# Mutating a minibinder against UPF0434 protein GM160_07700

Target, the bacterial UPF0434 protein GM160_07700: MDKKLLDILVCPVTKGPLIYDKSNDELISLSAHLAYPVRDGIPVMLEDEARRLEDEEYQAWRKKHPATTDTRGDAGA

Starting minibinder, 77 residues: SSEEELKRAMKRILRVQMRQLRELIRELRRSGSSEMARKARLFREFVLANYRNMTNYLEKEGDEKAIEELKQIMKEQ

In silico complex, binder last:
Amino acid sequence: MDKKLLDILVCPVTKGPLIYDKSNDELISLSAHLAYPVRDGIPVMLEDEARRLEDEEYQAWRKKHPATTDTRGDAGA
Amino acid sequence: SSEEELKRAMKRILRVQMRQLRELIRELRRSGSSEMARKARLFREFVLANYRNMTNYLEKEGDEKAIEELKQIMKEQ
Repeated sequence: MDKKLLDILVCPVTKGPLIYDKSNDELISLSAHLAYPVRDGIPVMLEDEARRLEDEEYQAWRKKHPATTDTRGDAGA
Repeated sequence: SSEEELKRAMKRILRVQMRQLRELIRELRRSGSSEMARKARLFREFVLANYRNMTNYLEKEGDEKAIEELKQIMKEQ
């Protein structure tokens, strides 16, 4: 996924940023706890088509993308 | 070029999102539910936000032709 395109797109539910998961071809919205599928290179940005993140999966993504206010490695623990 | 690929992706994504928005509006007209109205409103705001972000990027690049192409997609029914 082009990085500039990723910066343009926002979560349709929360308007929050998106993370591209190349392994599962999904756009992750941590703020919505959702994963939007990418089909044929096109994100399907519909809430009803999204997969809900499991708690462990959410925490793993959160640790990789900590909040900007975290001064010392607080990965949302 | 990678810029031309980005512009093609922008147009492709915007066309898909406009089609999905029209489908949501049709469903709202049939059901009239407040939940469907919320979903349609949020998705419309999302599509408009993507359109603005795309045109802002293209304005900085000075690509008036690409801007006009996106504008045409927004006008098509």

The site combines two stretches of the target. One runs from a helix bearing K4, L5 and I8 into a loop with L9, V10, P12 and K15. The other is a loop presenting I42, P43, M45 and L46, followed by the acidic E47 and D48. Together they offer a hydrophobic surface flanked by charges.

On binder helix 1, L6, I13, V16 and Q20 span the surface from target L5 to target L46. Helix 2 places F46 against target V10, P12 and M45, and N53 and M54 against target I8. Binder E3, R38, K39 and E45 form salt bridges with target K4, E47, D48 and K15, respectively.

All structures, gains, losses and neutral results described here are computed, not measured.

## 1. A9L/Q20H

A9L/Q20H gives a predicted gain over the starting design. On helix 1, A9 only grazes target L5, whereas the longer leucine packs against it. H20 rests on target L46 as the glutamine did, and binder I13 picks up target I42. Fuller hydrophobic packing is a plausible explanation, although neither mutation is tested alone. This candidate becomes the parent sequence.

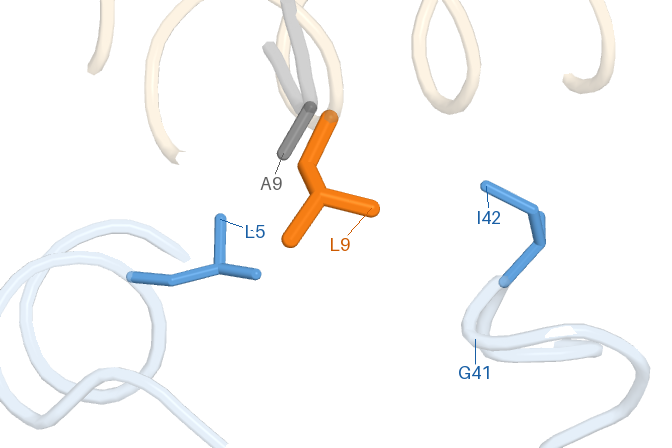
A9L, with the old side chain in gray, the new one in orange, and target L5, G41 and I42 in blue. Each close-up shows one of several predicted models, with close polar atoms joined by dashes; only those that persist from model to model count as bonds in the text.

## 2. R12D/K39Y

R12D/K39Y produces a large predicted loss. In the parent sequence, R12 on helix 1 lies against target I42, and K39 on helix 2 pairs with target D48. The candidate cannot be placed reliably on the target, so its new contacts are unknown. Aspartate lacks arginine's long aliphatic stem and reverses its charge, while tyrosine brings a bulky ring to an acidic edge. Either could be responsible, and neither is kept.

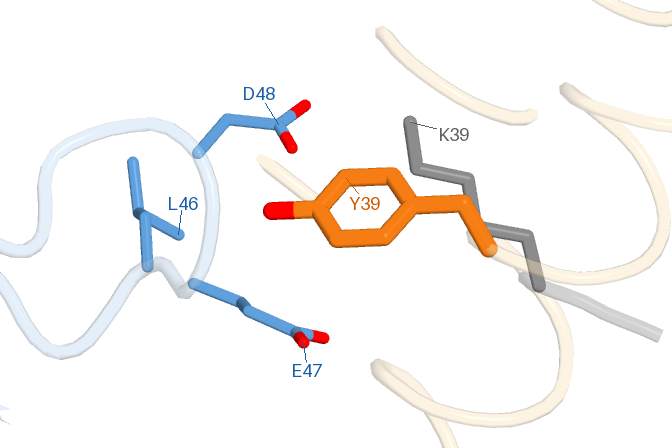
K39Y beside target L46, E47 and D48.

## 3. E3Q/K39Y

With E3Q/K39Y, predicted binding is sharply reduced. The mutations remove the charges that pair binder E3 with target K4 and binder K39 with target D48, and again no dependable bound structure emerges. Suspicion falls on the tyrosine because it is shared with candidate 2, but it has a partner mutation each time. The parent sequence stands.

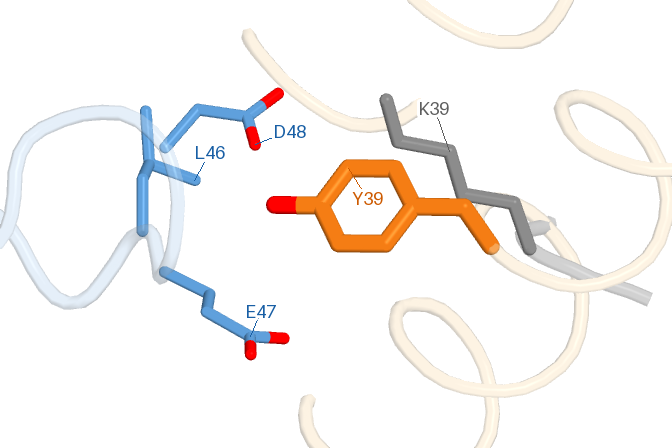
The K39Y mutation of this candidate, with target L46, E47 and D48.

## 4. S2R/M54Y

S2R/M54Y is predicted to be strongly deleterious and is discarded. S2, at the start of helix 1, has only a glancing contact with target D2, while M54 on helix 2 sits against target I8. The modelled complex is too uncertain to show what replaces these contacts. A rigid tyrosine may not fit where the flexible methionine does, though the arginine could also contribute.

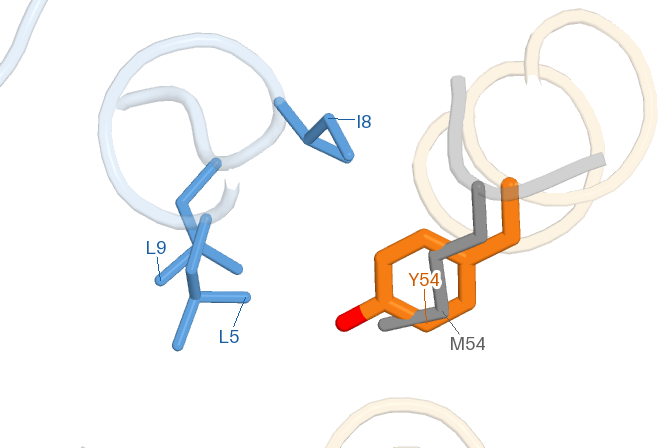
M54Y near target L5, I8 and L9.

## 5. V16P/Y57S

The V16P/Y57S candidate is a poorer predicted binder than the parent sequence. P16 gives up the valine's packing on target I42, and binder I13 loses that residue too. S57 still reaches target I8 but lacks the tyrosine's hydrogen bond and packing with target K4, which now forms a salt bridge with binder E61.

Proline cannot donate a backbone hydrogen bond and may distort helix 1, while serine covers much less surface than tyrosine. The two effects cannot be separated here.

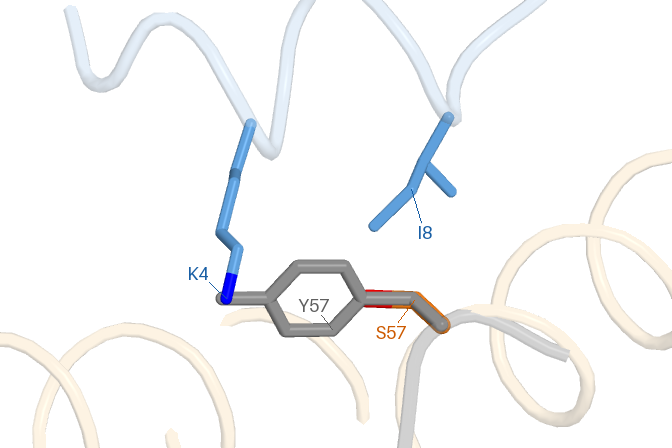
Y57S with target K4 and I8.

## 6. E3D/L6H

E3D/L6H brings a predicted loss. The shorter D3 keeps the negative charge but not the salt bridge to target K4. Binder L6 lies across target D2, K4 and L5, whereas histidine retains only target D2, adding a hydrogen bond to it. Binder I13 also loses target L5 and L9, although R38 gains a salt bridge to target E47. The new polar contacts apparently do not make up for a looser fit along helix 1, and the parent sequence is retained.

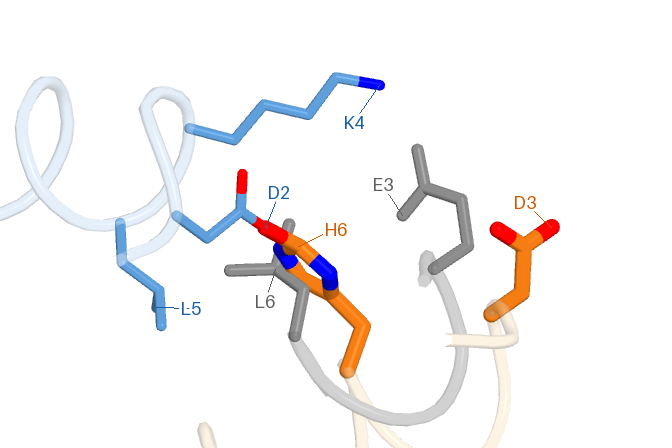
L6H and E3D alongside target D2, K4 and L5.

## 7. I13Y/N50W

Predicted binding is reduced by I13Y/N50W. Y13 keeps target L5, I42 and P43, loses target L9, and reaches target M1 and G41, with a hydrogen bond to the glycine backbone. On helix 2, N50 packs against target L9 and hydrogen-bonds to the backbone of target V10. Tryptophan drops that bond and lies on target I8 and L9.

Elsewhere, binder Q17 bonds to the backbone of target P43, L24 meets target L46, and R38 pairs with target E47, while Y57 leaves target I8. Despite its wider footprint, the candidate is not carried forward.

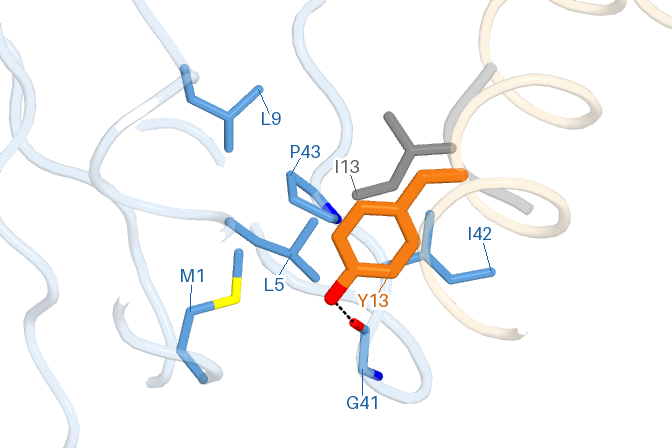
I13Y among target M1, L5, L9, G41, I42 and P43.

## 8. N50W

N50W alone is predicted to be deleterious. The indole contacts target L5, I8 and L9, but the hydrogen bond to target V10 disappears. Binder I13 also loses target L9, and Y57 loses target I8, suggesting that the large ring crowds other side chains off this patch. N50W could therefore account for the loss in candidate 7, which leaves the effect of I13Y unresolved. The parent sequence keeps its asparagine.

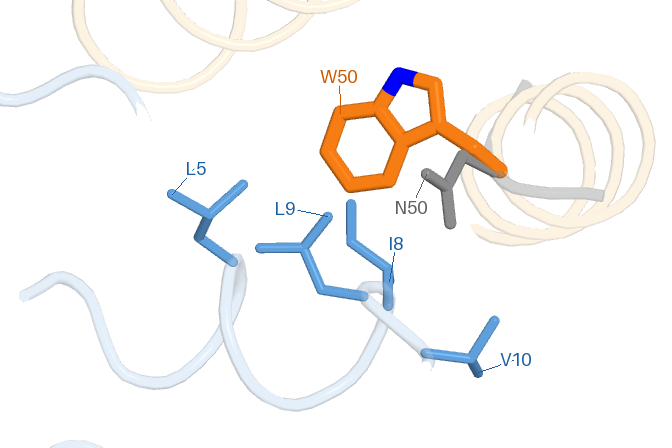
N50W with target L5, I8, L9 and V10.

## 9. E5A/L42N

E5A/L42N is predicted to be beneficial. Position 5 on helix 1 makes no persistent contact with the target as either glutamate or alanine. On helix 2, binder L42 has none either, and N42 only brushes target P12. Binder I13 meanwhile loses target I42. These contacts do not explain the gain. Both mutations join A9L/Q20H in the parent sequence.

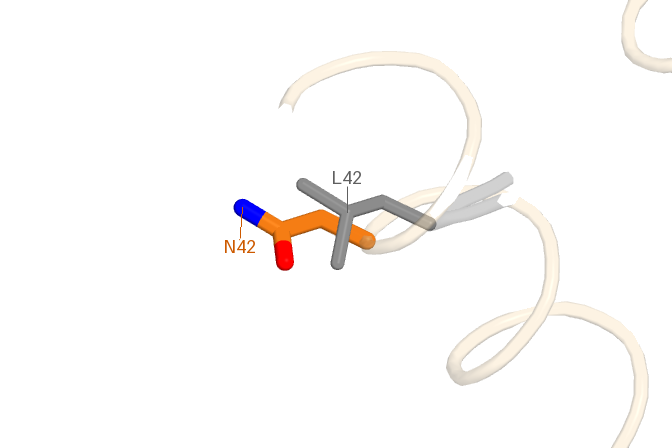
L42N, with no target residue near enough to be drawn.

## 10. F46M

F46M yields a large predicted gain. The phenylalanine on helix 2 sits against target V10, C11, P12 and M45, where the two stretches of the site meet, and methionine keeps all of these except the cysteine. Around it, binder F43 gains target M45, I13 regains target I42, and R38 forms a salt bridge with target E47. Binder L6 loses target L5, and Y57 loses target I8.

As the only mutation, F46M earns the credit. A likely reading is that a slimmer, flexible hydrophobic side chain lets the binder settle more closely on the target's I42 to L46 loop. This candidate is the new parent sequence.

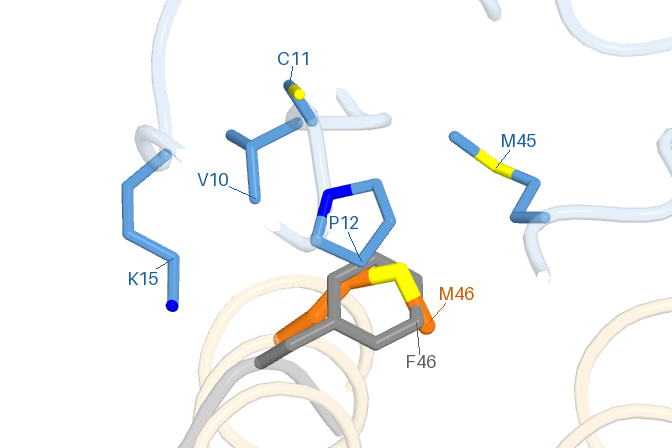
F46M amid target V10, C11, P12, K15 and M45.

## 11. I13V/K39I

I13V/K39I leaves predicted binding essentially unchanged. Binder I13 contacts target L5, L9, I42 and P43, but the shorter valine holds only target I42. I39 skims target E47 and D48 and cannot form the lysine's salt bridge. That bridge seems dispensable in this background, so its removal may not be what drives the large losses with K39Y. Neither mutation is adopted.

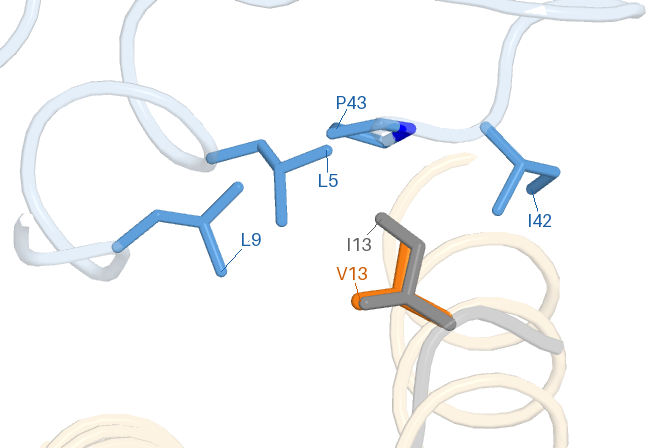
I13V near target L5, L9, I42 and P43.

## 12. I13V

On its own, I13V is predicted to be neutral. Its contacts again shrink to target I42, so a smaller branched hydrophobic residue appears sufficient here. The result also argues against a hidden gain and loss cancelling in candidate 11. Isoleucine stays in the parent sequence.

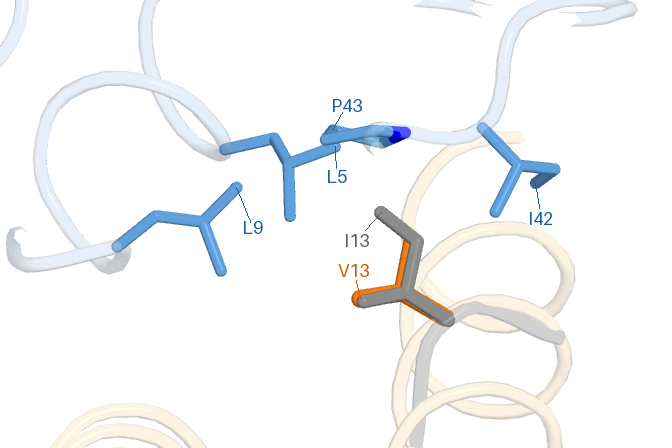
The single mutation I13V, with target L5, L9, I42 and P43.

## 13. M10I

M10I makes no appreciable difference to predicted binding. On helix 1, isoleucine turns the methionine's marginal contact with target I8 into packing, and binder Y57 returns to the same residue. Binder I13, however, loses target L9 and I42. Packing seems to be redistributed without net benefit, and the mutation is not kept.

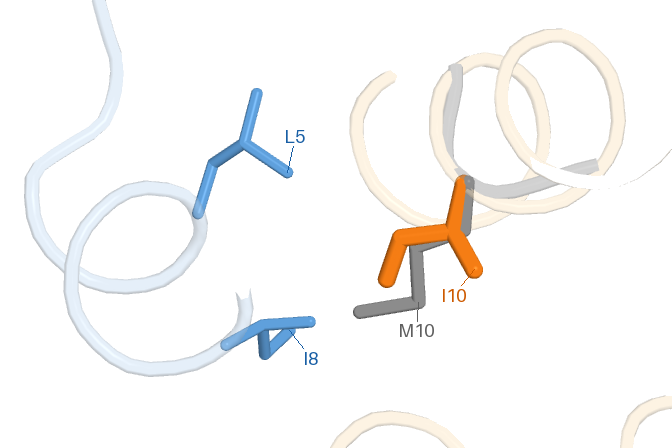
M10I next to target L5 and I8.

## 14. F43H

The F43H candidate is about as good a predicted binder as the parent sequence, which remains in place. F43 on helix 2 lies against target M45 and L46, while histidine touches them only lightly. Binder E45 gains packing against target K15. The position appears to tolerate a smaller, more polar ring.

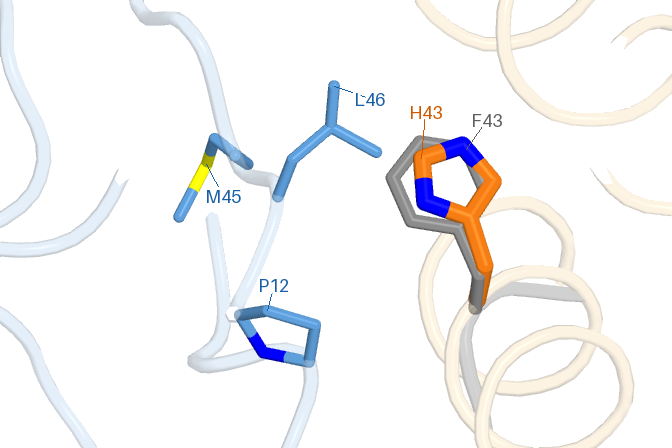
F43H beside target P12, M45 and L46.

## 15. K39I/A49I

K39I/A49I gives neither a predicted gain nor a loss. I39 again forfeits the salt bridge to target D48 and just grazes target E47. Further along helix 2, A49 scarcely reaches target V10, whereas isoleucine packs against target V10 and K15. Binder E45 also packs against that lysine. Since K39I looks neutral in candidate 11, the extra hydrophobic contact probably adds little. The parent sequence is unaltered.

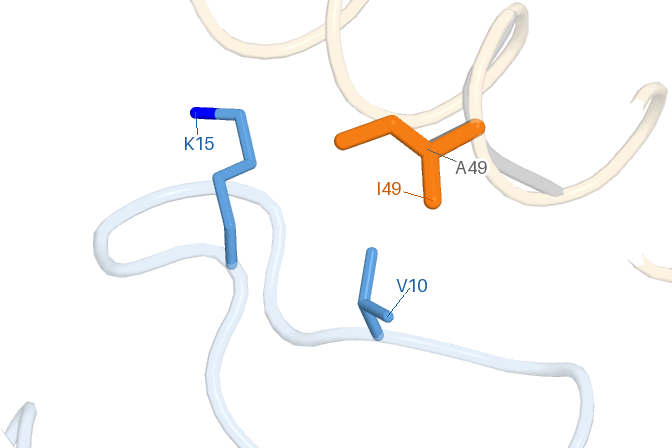
A49I with target V10 and K15.

## 16. L48R

Predicted binding holds level with L48R. Neither leucine nor arginine at this helix 2 position has a lasting contact with the target, and no other contact shifts. That is consistent with a position outside the interface, where even a new charge matters little. Leucine is retained.

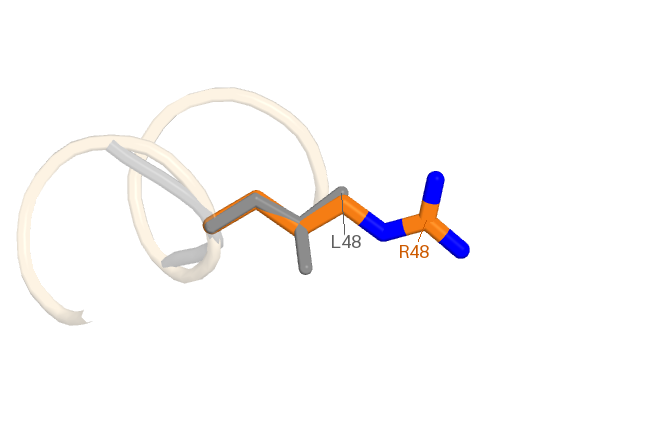
L48R, with no target residue within drawing distance.

## 17. F43H/N50I

F43H/N50I is predicted to be neutral. H43 gives up target L46 but packs against target M45 and hydrogen-bonds to its backbone. I50 keeps target L9 and loses the bond to the backbone of target V10. Binder Q17 gains a hydrogen bond to the backbone of target P43 and packing on target M45, E45 packs against target K15, and I13 loses target L9 and I42.

The N50 hydrogen bond is thus either dispensable or offset by the new contacts, which supports bulk as the likelier problem with N50W. Neither mutation is carried forward.

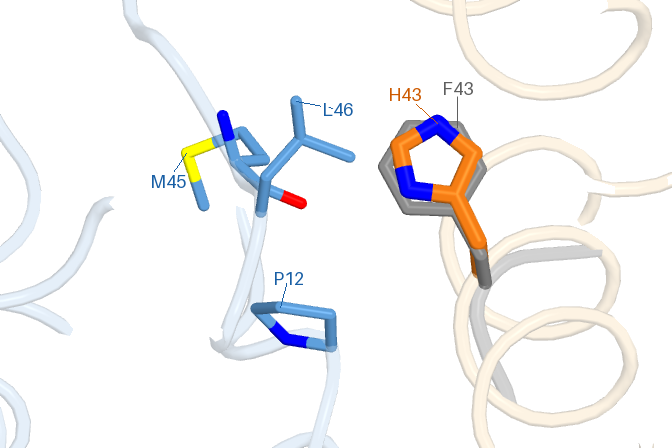
The F43H mutation of this candidate, with target P12, M45 and L46.

## The resulting design

The best design is candidate 10, which carries E5A/A9L/Q20H/L42N/F46M. It is a far better predicted binder than the starting design, and its interface is modelled with confidence. In this structure, binder N42 also makes a backbone hydrogen bond with target K15.

Final sequence: SSEEALKRLMKRILRVQMRHLRELIRELRRSGSSEMARKARNFREMVLANYRNMTNYLEKEGDEKAIEELKQIMKEQ

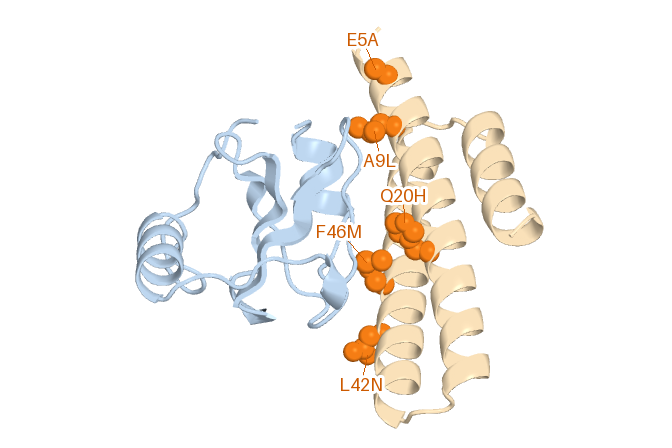
The whole final complex, with the target in pale blue, the binder in pale orange, and side chains that differ from the start as orange spheres.

## What this target wants from a binder

The predictions favor two helices that cover the hydrophobic surface with side chains of moderate size. The clearest preference is at binder position 46, where methionine does much better than phenylalanine against target V10, P12 and M45. Helix 2 also supplies F43 against target M45 and L46, N50 against target L9, N53 and M54 against target I8, and Y57 against target K4. N50 and N53 both hydrogen-bond to the target backbone. Histidine is tolerated at position 43, alone or together with isoleucine at 50.

On helix 1, the favored pattern is aliphatic: L6 by target D2 and K4, L9 on target L5, and V16 with isoleucine or valine at 13 on target I42. R12 also lies on target I42, and H20 covers target L46. Binder R38, K39 and E45 complement the flanking charges, although isoleucine can replace K39 without apparent cost.

The predictions disfavor tryptophan at binder position 50. K39Y, R12D, E3Q, M54Y and S2R appear in large predicted losses, and V16P, Y57S, L6H and E3D in smaller ones, but only in pairs, so their individual effects are uncertain. Overall, the results argue against adding bulky aromatic rings or a helical proline at the interface, and they suggest that how well a side chain fits matters more than how much of the target it touches.